# Designing a nanobody against a DUF1816 protein

The target is a DUF1816 domain-containing protein from an unclassified Pseudanabaena.

Target sequence: MGLENPNEHRSDRFNCPQWWIELFTAKPFCLYYFGAFQTFQEARILKQGFKQDLLDEGASIVCLTIKYCSPNQVTIPCSELTSQEFERLLSEVSDN

Starting nanobody, numbered sequentially along the chain: QVQLQESGGGLVQAGGSLRLSCAASGTIFGINPRGWYRQAPGKERELVASISSSGVAGYADSVKGRFTISRDNAKNTVYLQMNSLKPEDTAVYYCAVFKRYPGGSTGNPLYWGQGTQVTVSS

All structures and binding effects here come from computed models of the complex, not from measurements.

## The CDR loops and the target helix

The first mutant of the binder has glutamate in place of Gly58, methionine in place of Phe98 and tryptophan in place of Tyr101. It is predicted to bind far more weakly than the starting design, our baseline. Originally, Phe98 rests against target Leu46, while Gly58 and Tyr101 graze target Ile45 and Phe34, respectively. The mutant cannot be placed reliably, and no single edit can be blamed.

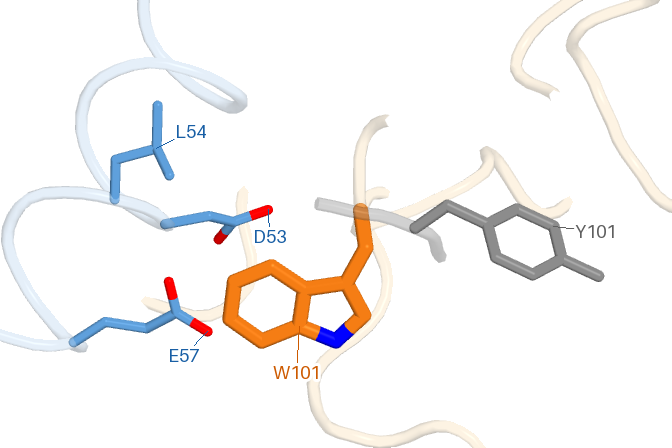
Tryptophan (new, orange) in place of Tyr101 (old, gray), with target Asp53, Leu54 and Glu57 (blue). The close-ups each come from a single predicted structure, whose polar contacts are dashed; the text follows the consensus of the predictions, so the two can differ.

With isoleucine in place of Ser52, glutamate in place of Tyr59 and serine in place of Gly104, predicted binding gets far worse. In the baseline, Ser52 lies against target Gly49, the Tyr59 backbone hydrogen-bonds to target Arg44, and Gly104 has no stable partner. No dependable binding arrangement emerges, perhaps partly because isoleucine crowds the helix.

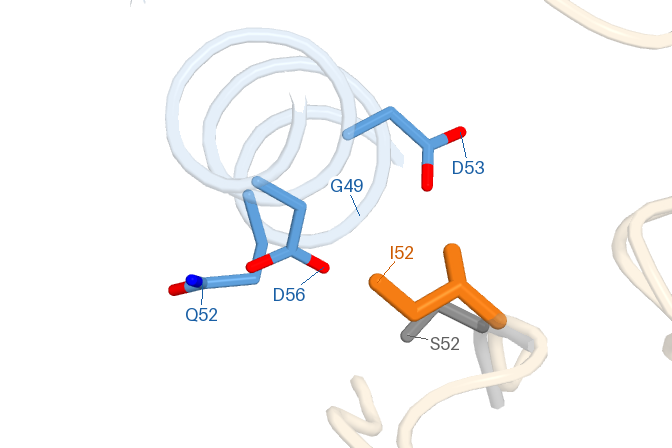
Isoleucine in place of Ser52, with target Gly49, Gln52, Asp53 and Asp56.

Tyrosine in place of Ile31 gives a computed affinity matching the baseline's. Neither residue at this CDR1 position holds onto the target. Binder Tyr37 and Ser53 gain hydrogen bonds to target Glu42 and Asp53, without evident benefit.

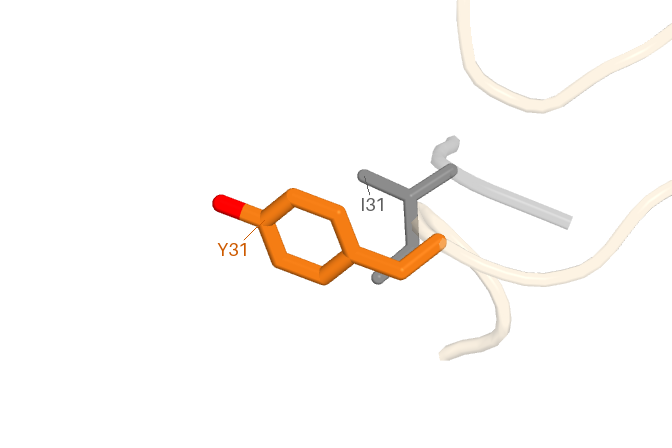
Tyrosine in place of Ile31, with no target residue close enough to draw.

The mutant with methionine in place of Gly58 is expected to bind far more weakly. This CDR2 glycine only brushes target Ile45, yet replacing it alone leaves no trustworthy model of the complex. A light contact may mark a spot with no room for a side chain.

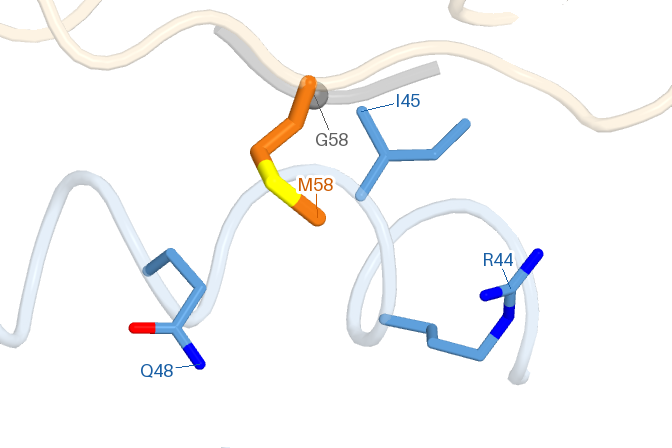
Methionine in place of Gly58, with target Arg44, Ile45 and Gln48.

## CDR3, CDR1 and the surface around target Phe50

Proline in place of Gly103, alanine in place of Ser105 and glycine in place of Thr106: modelled binding holds steady. Pro103 meets target Phe34 more fully than glycine does, and position 105 still skims target Gly35. Position 106 loses its packing against target Phe50 but keeps its backbone hydrogen bond to Gly35, which needs no side chain. Gain and loss may cancel.

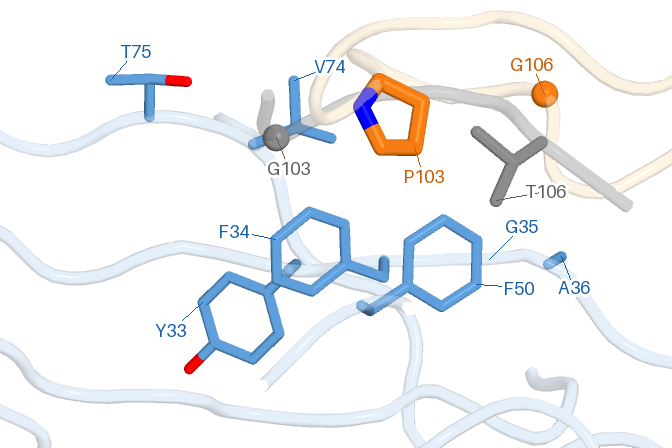
Proline in place of Gly103 and glycine in place of Thr106, with target Phe34, Gly35 and Phe50.

The next mutant has isoleucine in place of Pro33 and proline in place of Gly103. It is predicted to be the stronger binder, and becomes the baseline. Where Pro33 has no lasting contact, Ile33 covers target Gly49 and Phe50, a surface suited to a hydrophobic side chain. Position 103 trades a light touch on target Phe34 for packing against Thr75.

The binder also shifts: Tyr37 and Ser54 hydrogen-bond to target Glu42 and Asp56, and Arg100 forms a salt bridge with target Glu57. Either edit, or both, could be responsible.

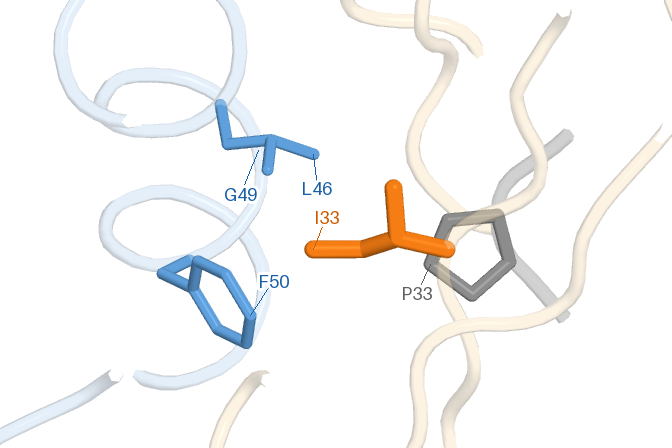
Isoleucine in place of Pro33, with target Leu46, Gly49 and Phe50.

When it comes to glycine in place of Thr106, valine in place of Asn108 and threonine in place of Leu110, predicted binding stays where it was. Although the binder moves, positions 106 and 108 still make only glancing contacts around target Gly35, and position 110 loses a faint one with target Glu4. These side chains seem to contribute little.

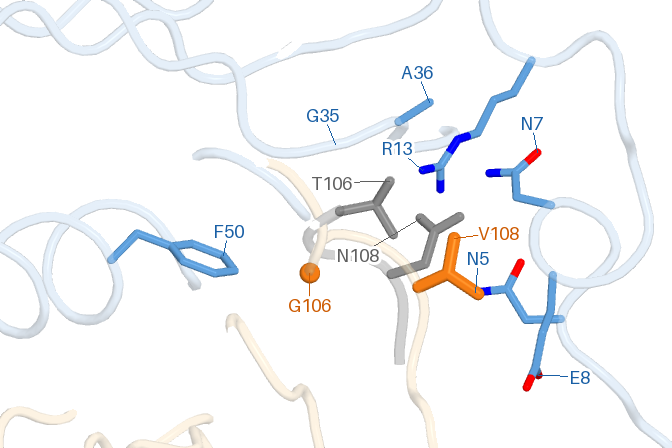
Valine in place of Asn108 and glycine in place of Thr106, with target Asn5, Arg13, Gly35 and Phe50.

Phenylalanine in place of Ile33, with isoleucine in place of Pro109, leaves computed affinity level with the baseline. Phe33 adds target Leu46 to the contacts with Gly49 and Phe50, while position 109 remains unengaged. The binder shifts and its Ser50 loses a hydrogen bond to the target Ile45 backbone, possibly offsetting the extra packing.

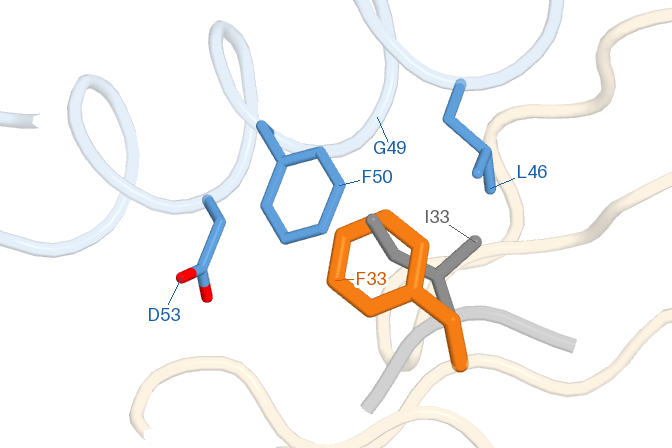
Phenylalanine in place of Ile33, with target Leu46, Gly49, Phe50 and Asp53.

All told, the mutant with lysine in place of Ile33 and histidine in place of Val56 is predicted to bind far more weakly. Lys33 retains isoleucine's partners and adds a salt bridge to target Asp53. His56 hydrogen-bonds to target Gln52 but gives up valine's packing against Gln48. As the binder moves, its Ser52 and Ser54 lose their holds on target Gly49 and Asp56. The new polar bonds may not repay these losses and the cost of bringing a charge onto a nonpolar patch.

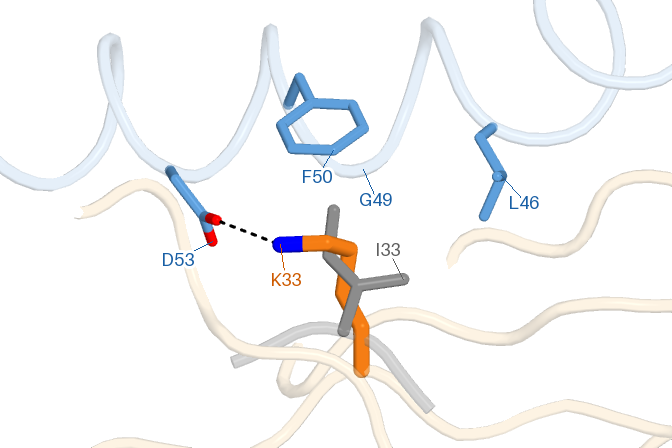
Lysine in place of Ile33, with target Leu46, Gly49, Phe50 and Asp53.

Methionine in place of Ile33, tyrosine in place of Val56 and isoleucine in place of Gly107: modelled binding is about the same. Met33 additionally reaches target Leu46, and Tyr56 exchanges target Gln52 for Gly49. Position 107 swaps its backbone bond to target Gly35 for packing against Phe34 and Phe50. In the shifted complex, binder Ser54 bonds to target Asp53 instead of Asp56. Again, a hydrophobic residue at 33 appears acceptable.

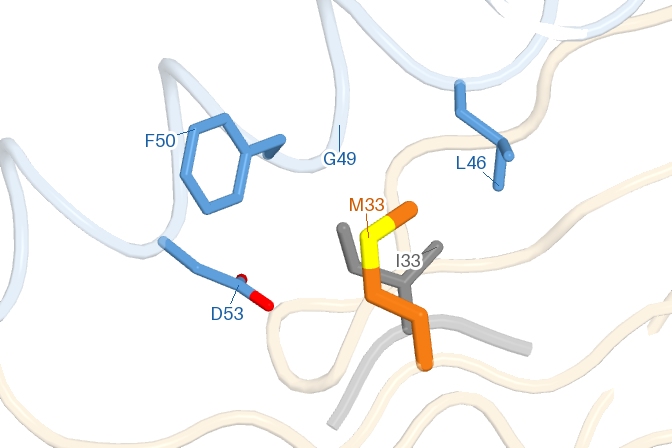
Methionine in place of Ile33, with target Leu46, Gly49, Phe50 and Asp53.

## CDR2 beside target Ile45

A mutant with lysine in place of Gly58 is built from the baseline. It is predicted to be by far the weaker binder. Glycine's slight contact with target Ile45 gives way to a complex that cannot be modelled with confidence. Acidic, nonpolar and basic replacements now share this result, suggesting a need for glycine's small size or backbone freedom.

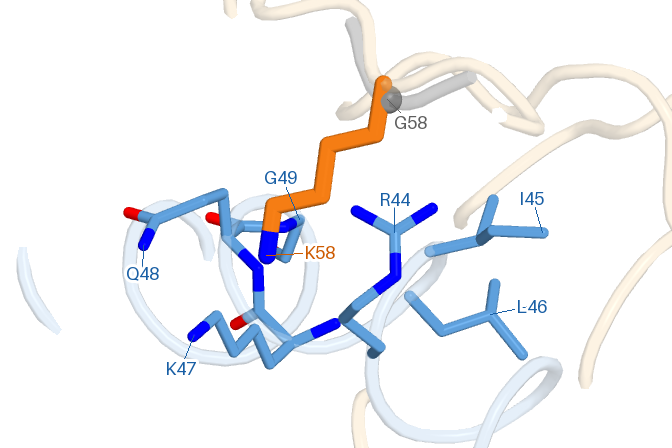
Lysine in place of Gly58, laid onto the earlier pose, with target Arg44, Ile45 and Gln48.

With tyrosine in place of Ser50, glycine in place of Ser52 and isoleucine in place of Pro103, expected binding gets worse. Tyr50 spreads over target Ile45, Leu46 and Gly49, bonding to the backbone of Gly49 instead of Ile45. Positions 52 and 103 stop packing against target Gly49 and Thr75, and binder Val56 leaves target Gln48. The bulky ring may push the binder out of position, though its effect is not isolated.

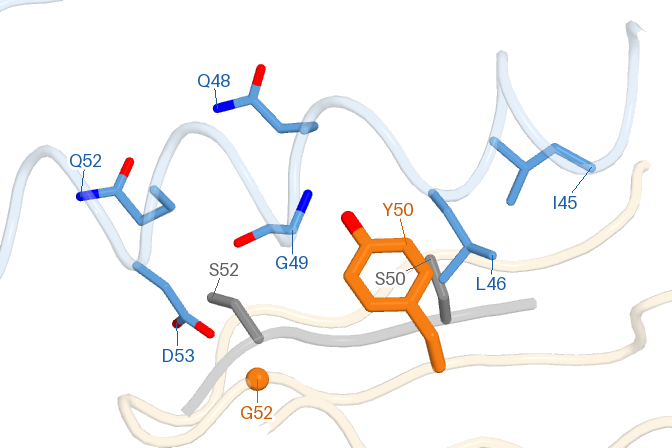
Tyrosine in place of Ser50 and glycine in place of Ser52, with target Ile45, Leu46, Gly49 and Asp53.

## The far end of CDR3 and the acidic end of the target helix

Valine in place of Gly107 gives a predicted affinity similar to the baseline's. A backbone hydrogen bond to target Gly35 is replaced by marginal contacts with target Asn7, Arg10 and Val74, so that bond appears dispensable.

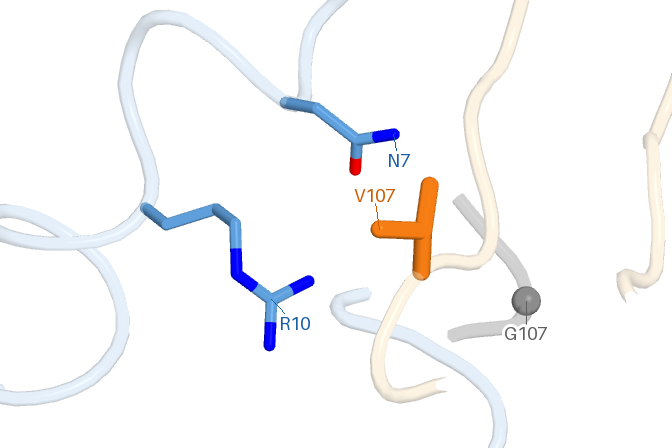
Valine in place of Gly107, the old binder laid onto the new pose, with target Asn7 and Arg10.

The mutant with arginine in place of Ile31, glycine in place of Thr106 and valine in place of Asn108 is computed to bind no differently. Arg31 keeps the packing against target Asp53 and adds a salt bridge and hydrogen bond to Asp56, while the CDR3 positions remain peripheral. Charged groups must shed water to pair, which may cancel the benefit.

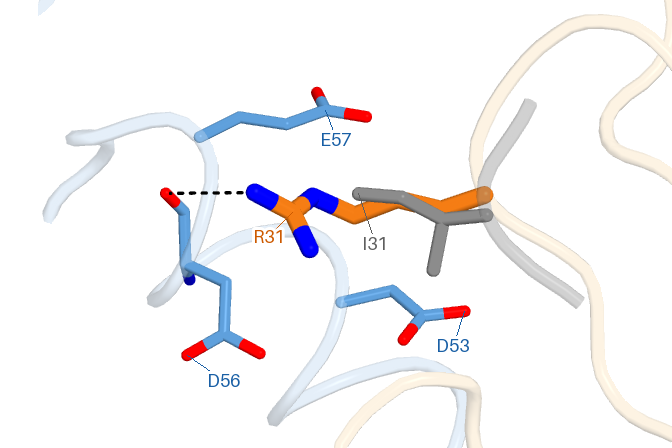
Arginine in place of Ile31, with target Asp53, Asp56 and Glu57.

Glutamine in place of Thr106 and isoleucine in place of Asn108: predicted binding holds steady. The binder shifts, position 106 grazes target Arg13 instead of Gly35, and position 108 still brushes target Ala36. Neither side chain finds a firm partner.

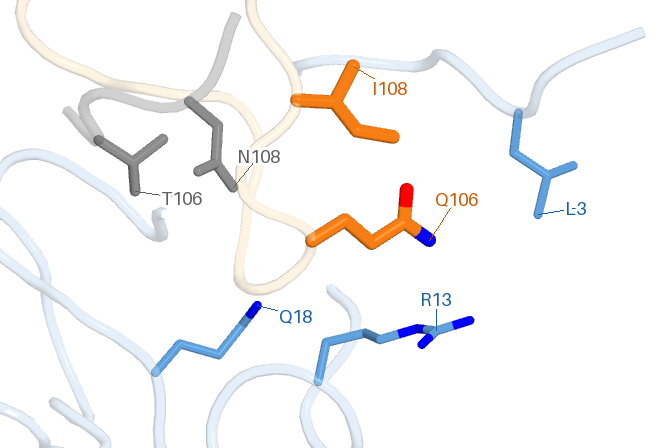
Glutamine in place of Thr106 and isoleucine in place of Asn108, the old binder laid onto the new pose, with target Leu3, Arg13 and Gln18.

Another mutant carries tyrosine in place of Ile31, threonine in place of Ala57 and glycine in place of Thr106. It is modelled as the stronger binder and becomes the baseline. Tyr31 lies against target Asp53 just as isoleucine does, and neither Thr57 nor Gly106 has a consistent partner. The contacts do not explain the gain.

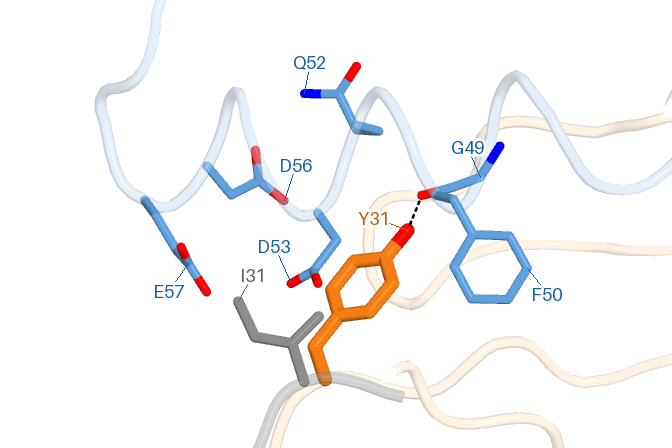
Tyrosine in place of Ile31, with target Asp53, Asp56 and Glu57.

Now, with arginine in place of Tyr31 and proline in place of Ile33, predicted binding gets worse. Position 31 lets go of target Asp53, position 33 leaves target Gly49 and Phe50, and the repositioned binder loses Arg100's contacts with target Phe34 and Glu57. Since arginine at 31 is tolerated earlier alongside Ile33, proline is the likelier cause, though losing tyrosine may also matter.

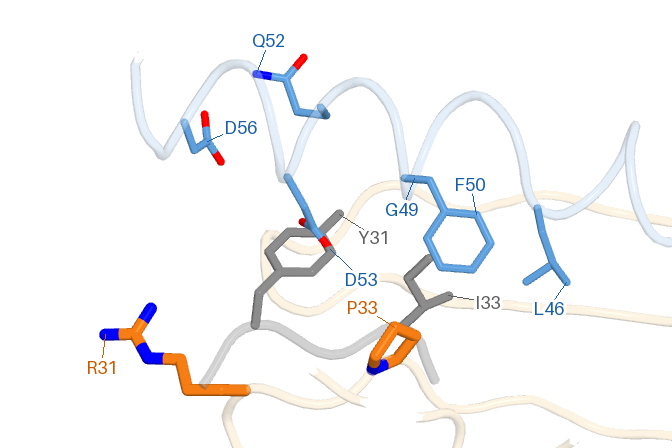
Arginine in place of Tyr31 and proline in place of Ile33, with target Gly49, Phe50 and Asp53.

Valine in place of Asn108, on its own, leaves computed affinity matched to the baseline. Asparagine has no regular partner here, and valine only skims target Gly35. A new hydrogen bond from the binder's Gly104 backbone to target Thr75 brings no clear advantage.

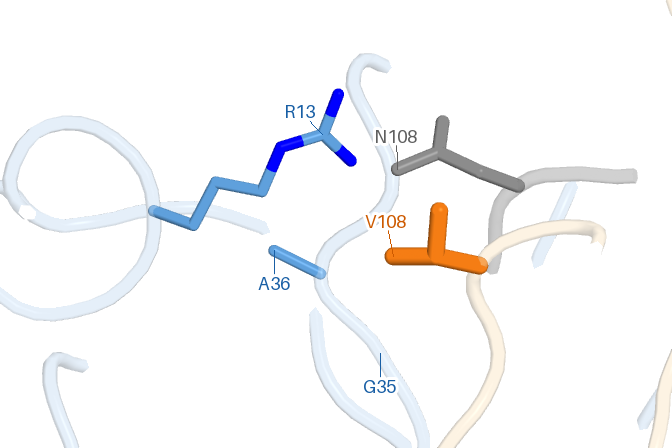
Valine in place of Asn108, with target Arg13, Gly35 and Ala36.

The mutant with threonine in place of Pro109 is predicted to bind more strongly, and the edit is kept. Proline makes no persistent contact and threonine merely brushes target Asn7, but the binder's neighbouring Asn108 gains a backbone-to-backbone hydrogen bond with target Gly35. Removing proline's rigid ring plausibly lets the loop settle against the target. Isoleucine here brings no gain in an earlier combination, so the benefit may depend on threonine or on the surrounding sequence.

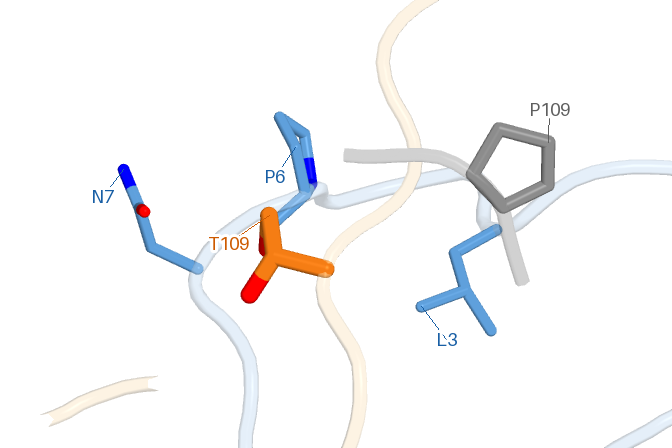
Threonine in place of Pro109, the old binder laid onto the new pose, with target Leu3, Pro6 and Asn7.

## The whole interface

The best design carries Tyr31, Ile33, Thr57, Pro103, Gly106 and Thr109. Its interface is modelled with confidence, and it is predicted to bind far better than the start.

Final sequence: QVQLQESGGGLVQAGGSLRLSCAASGTIFGYNIRGWYRQAPGKERELVASISSSGVTGYADSVKGRFTISRDNAKNTVYLQMNSLKPEDTAVYYCAVFKRYPPGSGGNTLYWGQGTQVTVSS

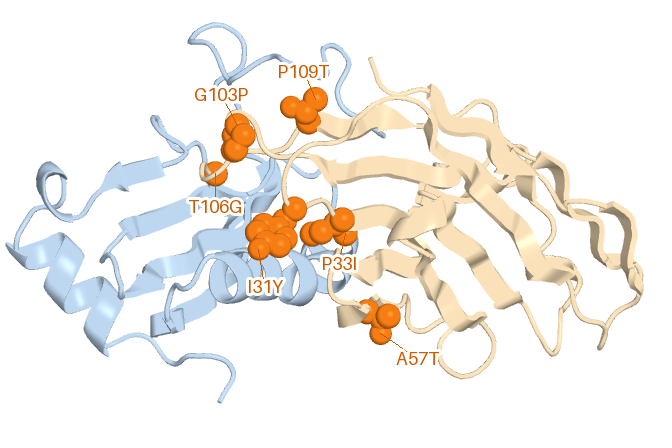
The final complex, with the target pale blue, the binder pale orange and the changed side chains as orange spheres.

The predictions favor a binder that fits closely along the target helix from Glu42 to Glu57. Binder Leu47, Phe98 and a hydrophobic residue at 33 cover its nonpolar face, and Val56 rests on target Gln48 and Gln52. Binder Tyr37, Asp61 and the Tyr59 backbone supply polar bonds at one end, while Tyr31, Ser54 and Arg100 meet the acidic residues at the other. In CDR3, the favored loop has threonine at 109 and bonds to target Thr75, Tyr33 and Gly35 through the backbone of binder positions 106 to 108, where side-chain identity seems to matter little.

The models also favor keeping glycine at binder position 58 and, less certainly, small serines at 50 and 52. Long side chains at 58 are the clearest thing to avoid. Lysine and proline at 33 also look unfavorable, although that evidence comes from combined edits.